# Reading side-chain swaps in a nanobody against YdaS

The binder covered a mostly helical surface of YdaS, the antitoxin of the YdaST toxin-antitoxin system from Burkholderiaceae. That surface combined alanines and leucines with histidines, acidic side chains and adjoining loops.

Target sequence: MLRMNLIEQAIKHAGGVTAFTKALNELIERPVTYQAVKKWAAKGRLPRTEWTDETHYAAAIEQLTGGQVLRERLLQTGVASGISAPVEKEGA

Starting nanobody (VHH): QVQLQESGGGLVQAGGSLRLSCAASGSLAGINLAGWYRQAPGKEREFVAAILSSGSTVYADSVKGRFTISRDNAKNTVYLQMNSLKPEDTAVYYCAVLRKSRYALGYWGQGTQVTVSS

Structure prediction before any mutation:
Amino acid sequence: MLRMNLIEQAIKHAGGVTAFTKALNELIERPVTYQAVKKWAAKGRLPRTEWTDETHYAAAIEQLTGGQVLRERLLQTGVASGISAPVEKEGA
Amino acid sequence: QVQLQESGGGLVQAGGSLRLSCAASGSLAGINLAGWYRQAPGKEREFVAAILSSGSTVYADSVKGRFTISRDNAKNTVYLQMNSLKPEDTAVYYCAVLRKSRYALGYWGQGTQVTVSS
Repeated sequence: MLRMNLIEQAIKHAGGVTAFTKALNELIERPVTYQAVKKWAAKGRLPRTEWTDETHYAAAIEQLTGGQVLRERLLQTGVASGISAPVEKEGA
Repeated sequence: QVQLQESGGGLVQAGGSLRLSCAASGSLAGINLAGWYRQAPGKEREFVAAILSSGSTVYADSVKGRFTISRDNAKNTVYLQMNSLKPEDTAVYYCAVLRKSRYALGYWGQGTQVTVSS
């Protein structure tokens, strides 16, 4: 049985997708859309820019969740999910 | 540096109200988000409410319509008005302030206990 992925957990800890997105955008340099966040939740991982160090969403999410979803775990989702090819650019 | 001091916690009967205060000893200038989190015994910490630098507010679904966050810039204080309290609102409430940065810096208070009896 599938369990909530880390992105879904972060959204739950932040009180829902609307609250999560609004609060996250106050903490990051490259704001994201509601639709981008929903894509992250569906895929269970952050956009590729997190691994190229262009964006720092994982750090902001750790802080926003009060430490309940850790940056290190979020950055492991690309490896753990077995992603073998680069994905198209995502986010705002 | 910002130091945060919460107050206003205590014991209240279900249906009652409490107002939590979070006084900052440093400047809140440049703070992007000020808010409240809570942690009940045996549960994970969860977001409750935040006031953004724009003045906009966001609430967890579980408290929407019952809790109100506000800020008094002259007193350097953030408030959480909690109405229609339920036993499930029982938790330690933490004040936090977060700043936009590459690493999303945050400052946290020590917490204040809220206990709602039936």

Numbering runs sequentially along each chain, without any antibody scheme. All structures and binding effects here were computed predictions, and none was measured. Each mutant was built on, and compared with, the best design up to that point, called the baseline. Swaps always refer to the binder.

## 1. p.Tyr59Arg

The binder with p.Tyr59Arg was a stronger predicted hit than the baseline, and replaced it. In CDR2, Tyr59 had only grazed target Gly15 and Ala19, and arginine grazed just Ala19. These contacts did not explain the gain.

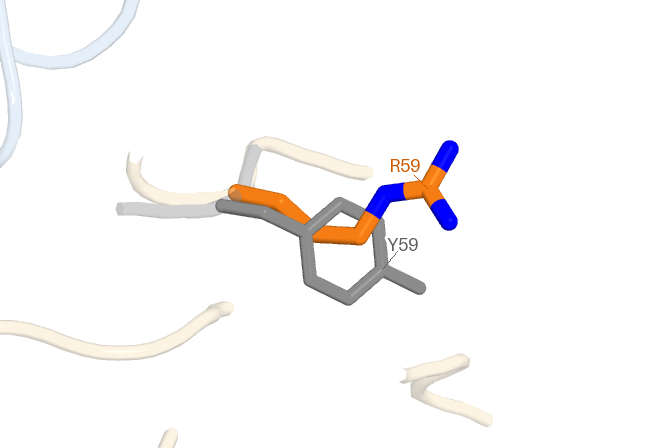
Close-up of p.Tyr59Arg, old side chain in gray and new in orange, with no target residue (blue in these close-ups) near enough to draw. Each close-up shows one of several predicted models, with close polar atoms joined by dashes; the text goes by what most predictions agree on, which may be fewer bonds.

## 2. p.Val58Trp and p.Arg102Ile

This mutant looked like a far worse binder in the prediction, and could not be placed reliably. CDR2's Val58 had rested on target Ala19 and Lys22, while CDR3's Arg102 had formed a salt bridge with target Asp53 and leaned on His56. Tryptophan may have been too bulky, and isoleucine offered no charge, but their effects could not be separated.

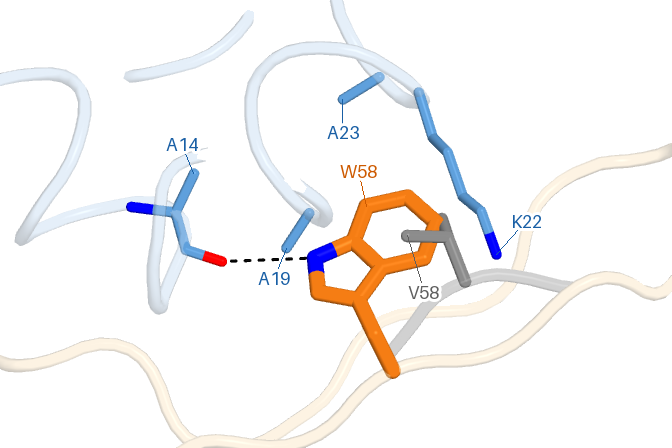
The p.Val58Trp swap with target Ala14, Ala19, Lys22 and Ala23.

## 3. p.Ala104Gly and p.Leu105Asp

Against the baseline, this CDR3 pair was modelled as far weaker. Ala104 had sat against target Ala59, Glu62 and Gln63, whereas glycine only brushed Gln63, as did both residues at 105. The binder shifted, and its Val58 left target Ala19. Removing a packing methyl group or adding a charge could each have contributed.

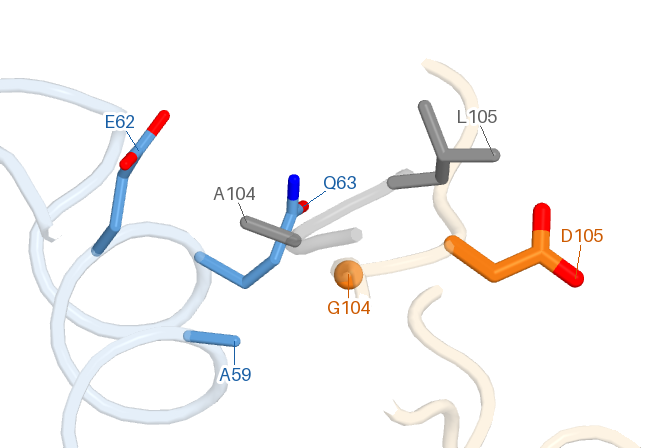
The p.Ala104Gly and p.Leu105Asp swaps with target Ala59, Glu62 and Gln63.

## 4. p.Lys100Glu

There was reason to expect much weaker binding from p.Lys100Glu, which gave no dependable pose. Lys100 in CDR3 had lain along target Leu27, Ile28 and Glu29. Reversing its charge probably set up repulsion with target Glu29 and nearby Glu26.

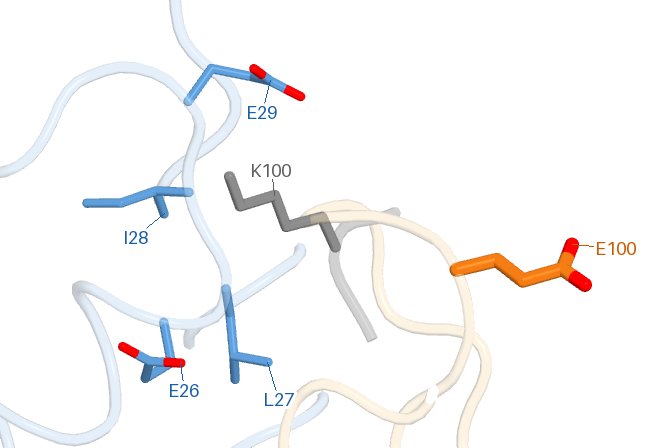
The p.Lys100Glu mutant laid onto the earlier pose, with target Glu26, Leu27, Ile28 and Glu29.

## 5. p.Leu98Pro and p.Arg102Phe

Together these swaps badly hurt predicted binding, leaving the pose uncertain. CDR3's Leu98 had nestled against target Leu27 and Gln63. Proline has less reach and constrains the backbone, while phenylalanine could not replace Arg102's salt bridge to target Asp53. Either might have been responsible.

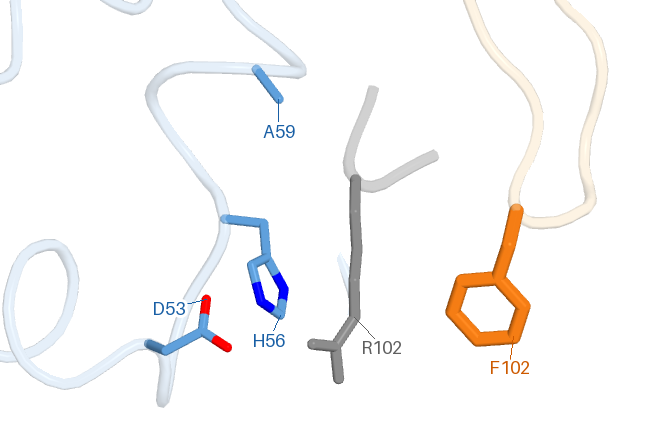
The p.Arg102Phe swap laid onto the earlier pose, with target Asp53, His56 and Ala59.

## 6. p.Arg102Ser

On its own, p.Arg102Ser was unfavorable for predicted binding. Serine still touched target His56 and hydrogen-bonded to it, but the salt bridge to target Asp53 disappeared. A short, neutral side chain seemed a poor substitute for a long, positive one beside that acid.

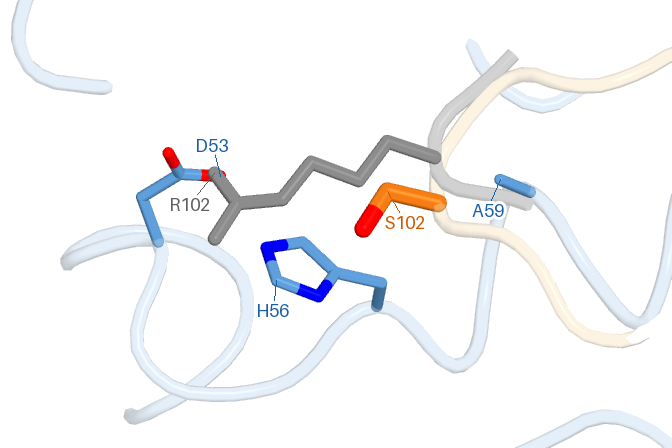
The p.Arg102Ser swap with target Asp53, His56 and Ala59.

## 7. p.Leu98Phe and p.Leu105Thr

The binder with both swaps was a stronger computed hit and became the baseline. Phe98 kept leucine's contacts with target Leu27 and Gln63 and also reached Leu64, suggesting that the ring filled this greasy patch better. Thr105, like leucine, only skimmed target Gln63, though a contribution could not be excluded.

Elsewhere, binder Leu33 met target Glu26, the Arg102 backbone hydrogen-bonded to target His56, and Tyr103 bonded to target Asp53. Binder Asp61 lost its backbone bond to target Gly15.

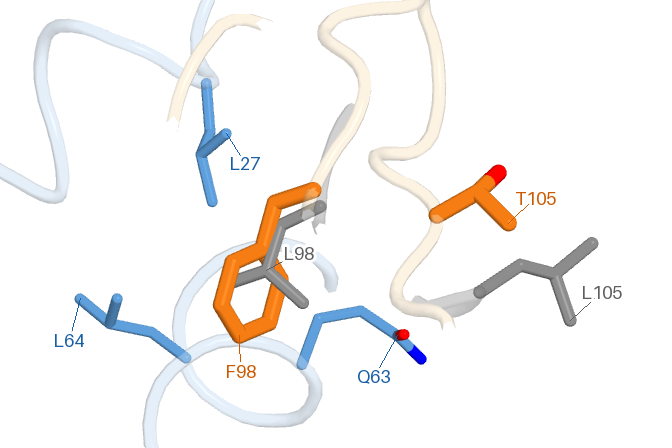
The p.Leu98Phe and p.Leu105Thr swaps with target Leu27, Gln63 and Leu64.

## 8. p.Gly30Ser

The p.Gly30Ser mutant looked like neither a better nor a worse binder in the model, so the baseline stayed. Neither residue at this CDR1 position made steady contact with the target, which fitted the result.

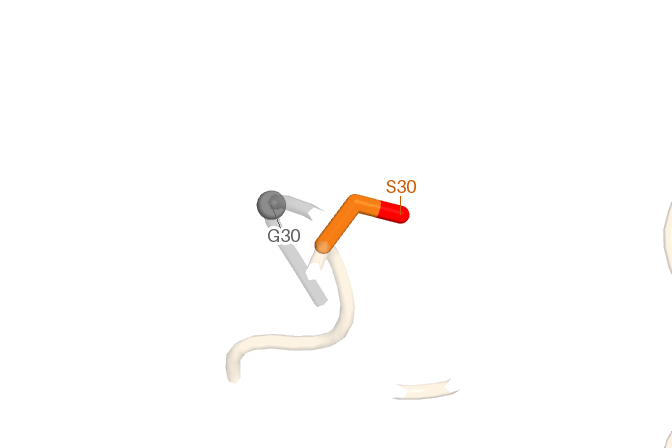
The p.Gly30Ser swap, with no target residue near enough to draw.

## 9. p.Phe98Thr and p.Arg102Phe

Compared with the baseline, this pair was predicted to be far weaker, with no trustworthy pose. Threonine was probably too small to cover target Leu27, Gln63 and Leu64 as Phe98 had. Position 102 also lost the charge that had paired with target Asp53, so the blame could not be assigned.

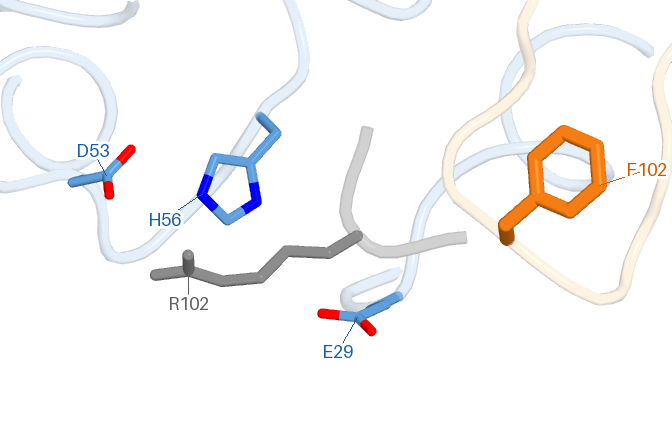
The p.Arg102Phe swap laid onto the earlier pose, with target Glu29, Asp53 and His56.

## 10. p.Phe98Val and p.Arg102Asn

These swaps were expected to make binding much weaker, and the binder again found no convincing position. Valine kept position 98 hydrophobic but shortened its reach toward the target's leucines. Asparagine could hydrogen-bond but brought no charge to target Asp53. Both changes plausibly mattered.

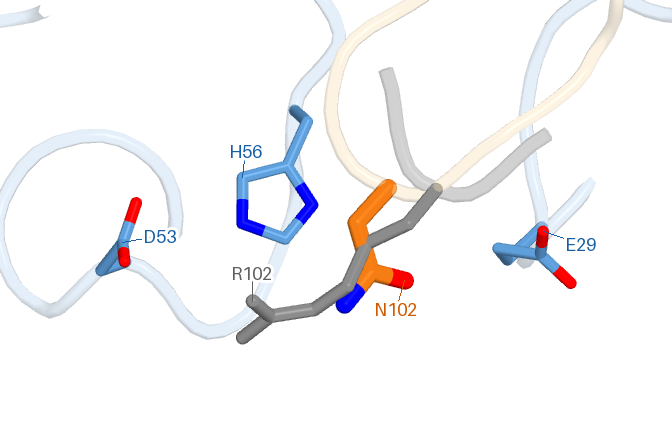
The p.Arg102Asn swap with target Glu29, Asp53 and His56.

## 11. p.Ser53Asp and p.Tyr103Asn

This combination hurt modelled binding. In CDR2, binder Ser53 had hydrogen-bonded to target Glu26 through both backbone and side chain. Aspartate kept only the backbone bond and put acid beside acid. In CDR3, Tyr103 had bonded to the target's Asp53 and rested on His56, whereas asparagine merely brushed Ala59. Binder Leu52 also left target Lys22. Either swap could have caused the decline.

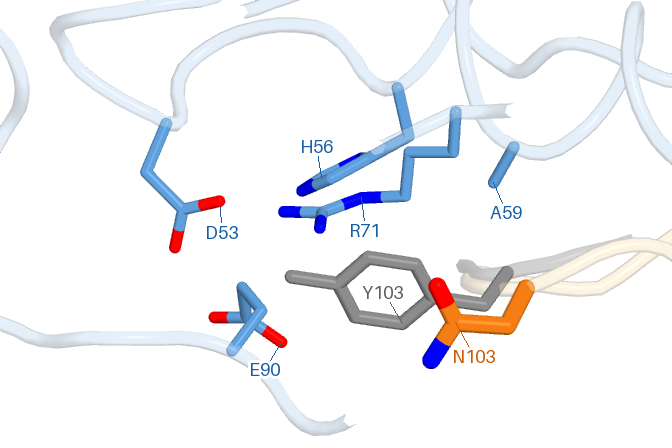
The p.Tyr103Asn swap with target Asp53, His56, Ala59, Arg71 and Glu90.

## 12. p.Ser53Arg and p.Phe98Met

The pair was roughly neutral for predicted binding and was not kept. Met98 reached target Leu27, Gln63 and Leu64, as phenylalanine had, suggesting that a long, flexible hydrophobe could serve. Arg53 gave up serine's hydrogen bonds and hardly met target Glu26. Binder Leu33 also left Glu26, while framework Glu44 gained contact with target His13 and Gln68. Gains and losses may have cancelled.

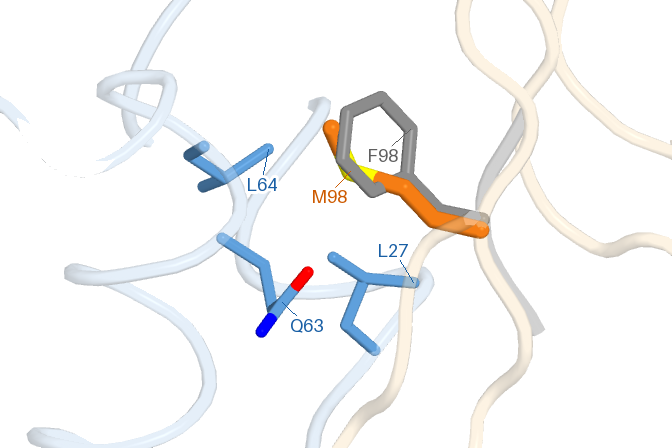
The p.Phe98Met swap with target Leu27, Gln63 and Leu64.

## 13. p.Ser101Arg and p.Gly106Ala

The binder with these CDR3 swaps was a far weaker predicted hit. Ser101 had lightly touched target Leu27 and Glu29, and the Gly106 backbone had hydrogen-bonded to target Gln63. Neither replacement held a steady contact, and binder Leu52 lost target Lys22. Added bulk at either site may have disturbed the loop.

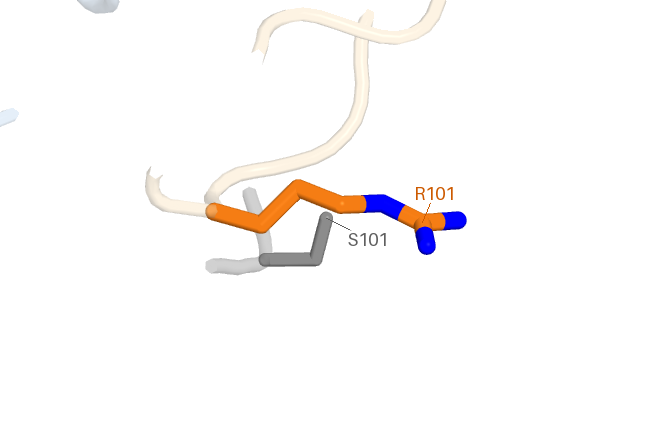
The p.Ser101Arg swap, with the old binder laid onto the new pose and no target residue near enough to draw.

## 14. p.Arg102Lys

The p.Arg102Lys mutant looked about level with the baseline computationally, and was not adopted. Lysine stayed against target His56 but lost the backbone bond to it and the salt bridge to target Asp53. Considering the serine result, length and positive charge seemed to matter more than that particular bridge.

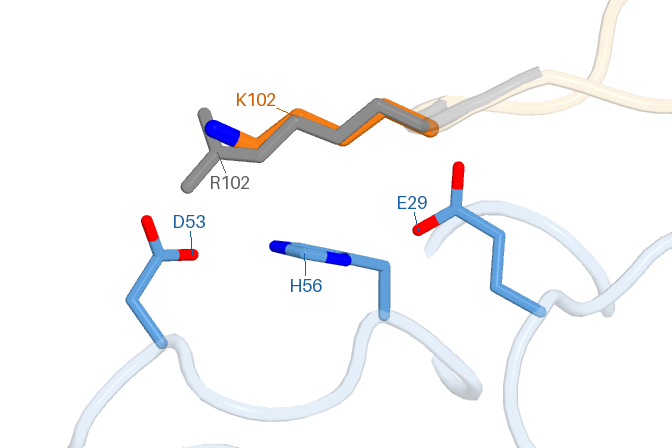
The p.Arg102Lys swap with target Glu29, Asp53 and His56.

## 15. p.Leu52Asn and p.Gly106Gln

Relative to the baseline, this mutant was computed as far weaker and had no reliable placement. CDR2's Leu52 had lain against target Lys22 and Glu26, whose carbon stems may suit a hydrophobe better than asparagine. Glutamine might also have disrupted Gly106's backbone bond to target Gln63. Neither swap was tested alone.

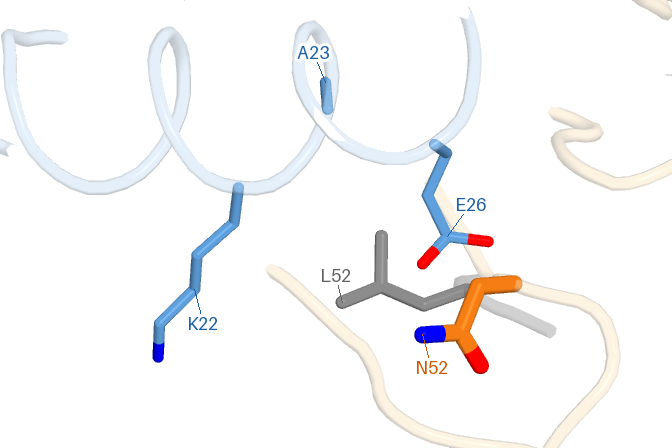
The p.Leu52Asn swap laid onto the earlier pose, with target Lys22, Ala23 and Glu26.

## 16. p.Gly30Ser and p.Ser101Gly

There was reason to expect stronger binding from this pair, which became the baseline. Ser30 still made no steady contact. Where Ser101 had only skimmed target Leu27 and Glu29, Gly101 formed a backbone-to-backbone hydrogen bond with Leu27. Since p.Gly30Ser alone had been neutral, glycine was the likely source of the gain, perhaps by letting the loop bend closer.

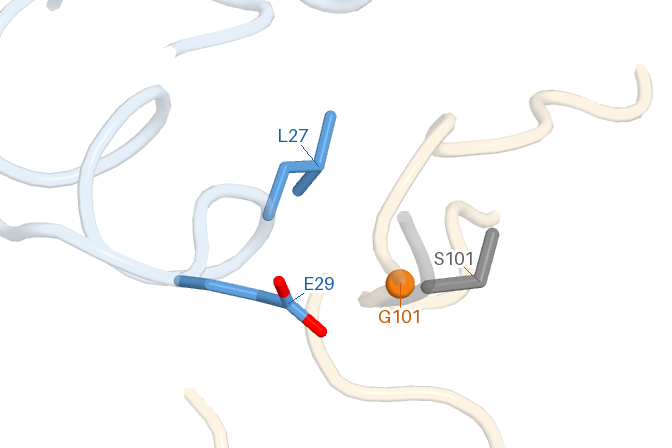
The p.Ser101Gly swap with target Leu27 and Glu29.

## 17. p.Val58Asp and p.Lys100Leu

These swaps severely hurt predicted binding, and no credible pose emerged. Aspartate put a charge where Val58 had touched nonpolar target Ala19. Leucine removed the charge and some length from Lys100, which had stretched along target Glu26, Leu27 and Ile28. Either mismatch might have sufficed.

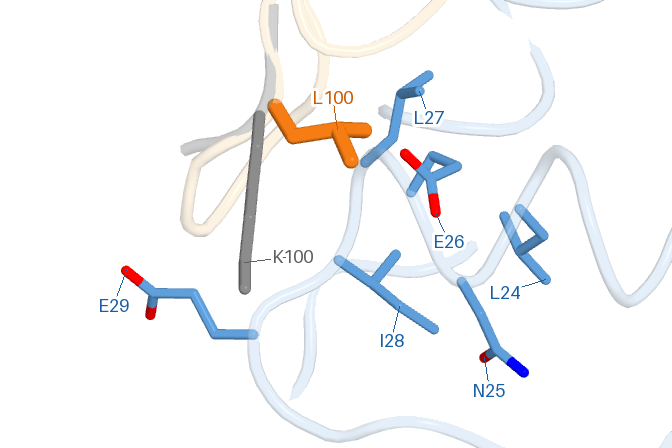
The p.Lys100Leu swap laid onto the earlier pose, with target Leu24 through Glu29.

## 18. p.Arg102Asp and p.Tyr103Arg

The pair was highly unfavorable for modelled binding. Asp102 still touched target His56, but lost the bonds to it and to target Asp53, and sat near like-charged Glu29. Tyr103 had hydrogen-bonded to target Asp53 and His56 and rested on His56 and Ala59, while arginine only grazed Ala59.

Binder Tyr37, Arg45 and Lys100 also lost contacts with target His13, Thr65 and Glu26, respectively. Moving the positive charge along by one residue apparently did not compensate.

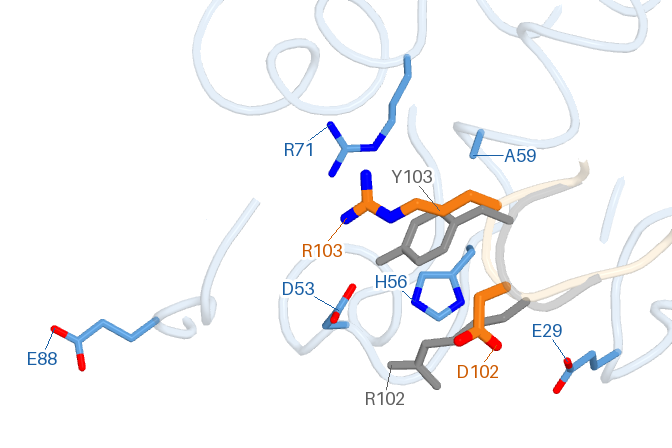
The p.Arg102Asp and p.Tyr103Arg swaps with target Glu29, Asp53, His56, Ala59, Arg71 and Glu88.

## 19. p.Phe98Leu

The binder with p.Phe98Leu was a far weaker predicted hit. Leucine still touched target Leu27, Gln63 and Leu64, but the pose shifted. Binder Leu33 lost target Leu27, Tyr37 lost His13, and Arg45 lost its bond to the Thr65 backbone. Leucine had been workable at the start, but in this setting the larger ring seemed to hold the whole interface in register.

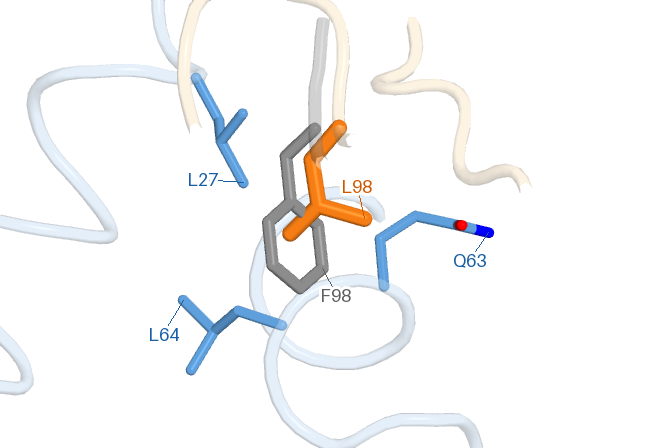
The p.Phe98Leu swap with target Leu27, Gln63 and Leu64.

## What this target wants from a binder

The best design was mutant 16, carrying p.Gly30Ser, p.Tyr59Arg, p.Leu98Phe, p.Ser101Gly and p.Leu105Thr. It was predicted to bind far better than the start, with a confidently modelled interface.

Final sequence: QVQLQESGGGLVQAGGSLRLSCAASGSLASINLAGWYRQAPGKEREFVAAILSSGSTVRADSVKGRFTISRDNAKNTVYLQMNSLKPEDTAVYYCAVFRKGRYATGYWGQGTQVTVSS

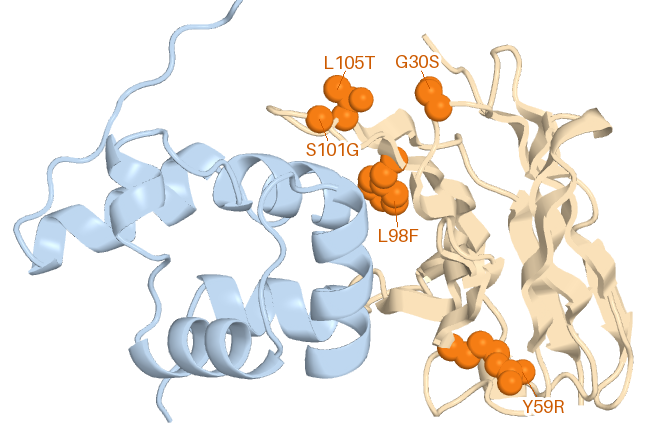
The whole final complex, target in pale blue and binder in pale orange, with side chains that differ from the start as orange spheres.

The predictions favored a large hydrophobe at binder position 98, against target Leu27, Gln63 and Leu64: phenylalanine, or possibly methionine. They favored lysine at 100 near target Glu26, glycine at 101 for a backbone bond to target Leu27, and arginine or lysine at 102 near target Asp53 and His56. Arg59 was also preferred to tyrosine, for unclear reasons.

With less certainty, since they changed only in pairs, the predictions supported keeping hydrophobic Leu52 and Val58 against the target's Ala19 to Glu26 stretch, Tyr103 beside target Asp53 and His56, and small Ala104 and Gly106 by the helix bearing target Gln63. Binder framework residues Tyr37, Arg45, Phe47 and Trp108 completed the interface around target His13 and Gly66, but were never varied.

The predictions argued against acids at binder positions 100 and 102, short neutral residues at 102, and shrinking position 98. Added bulk at 101 or 106 also appeared only in designs modelled as far weaker.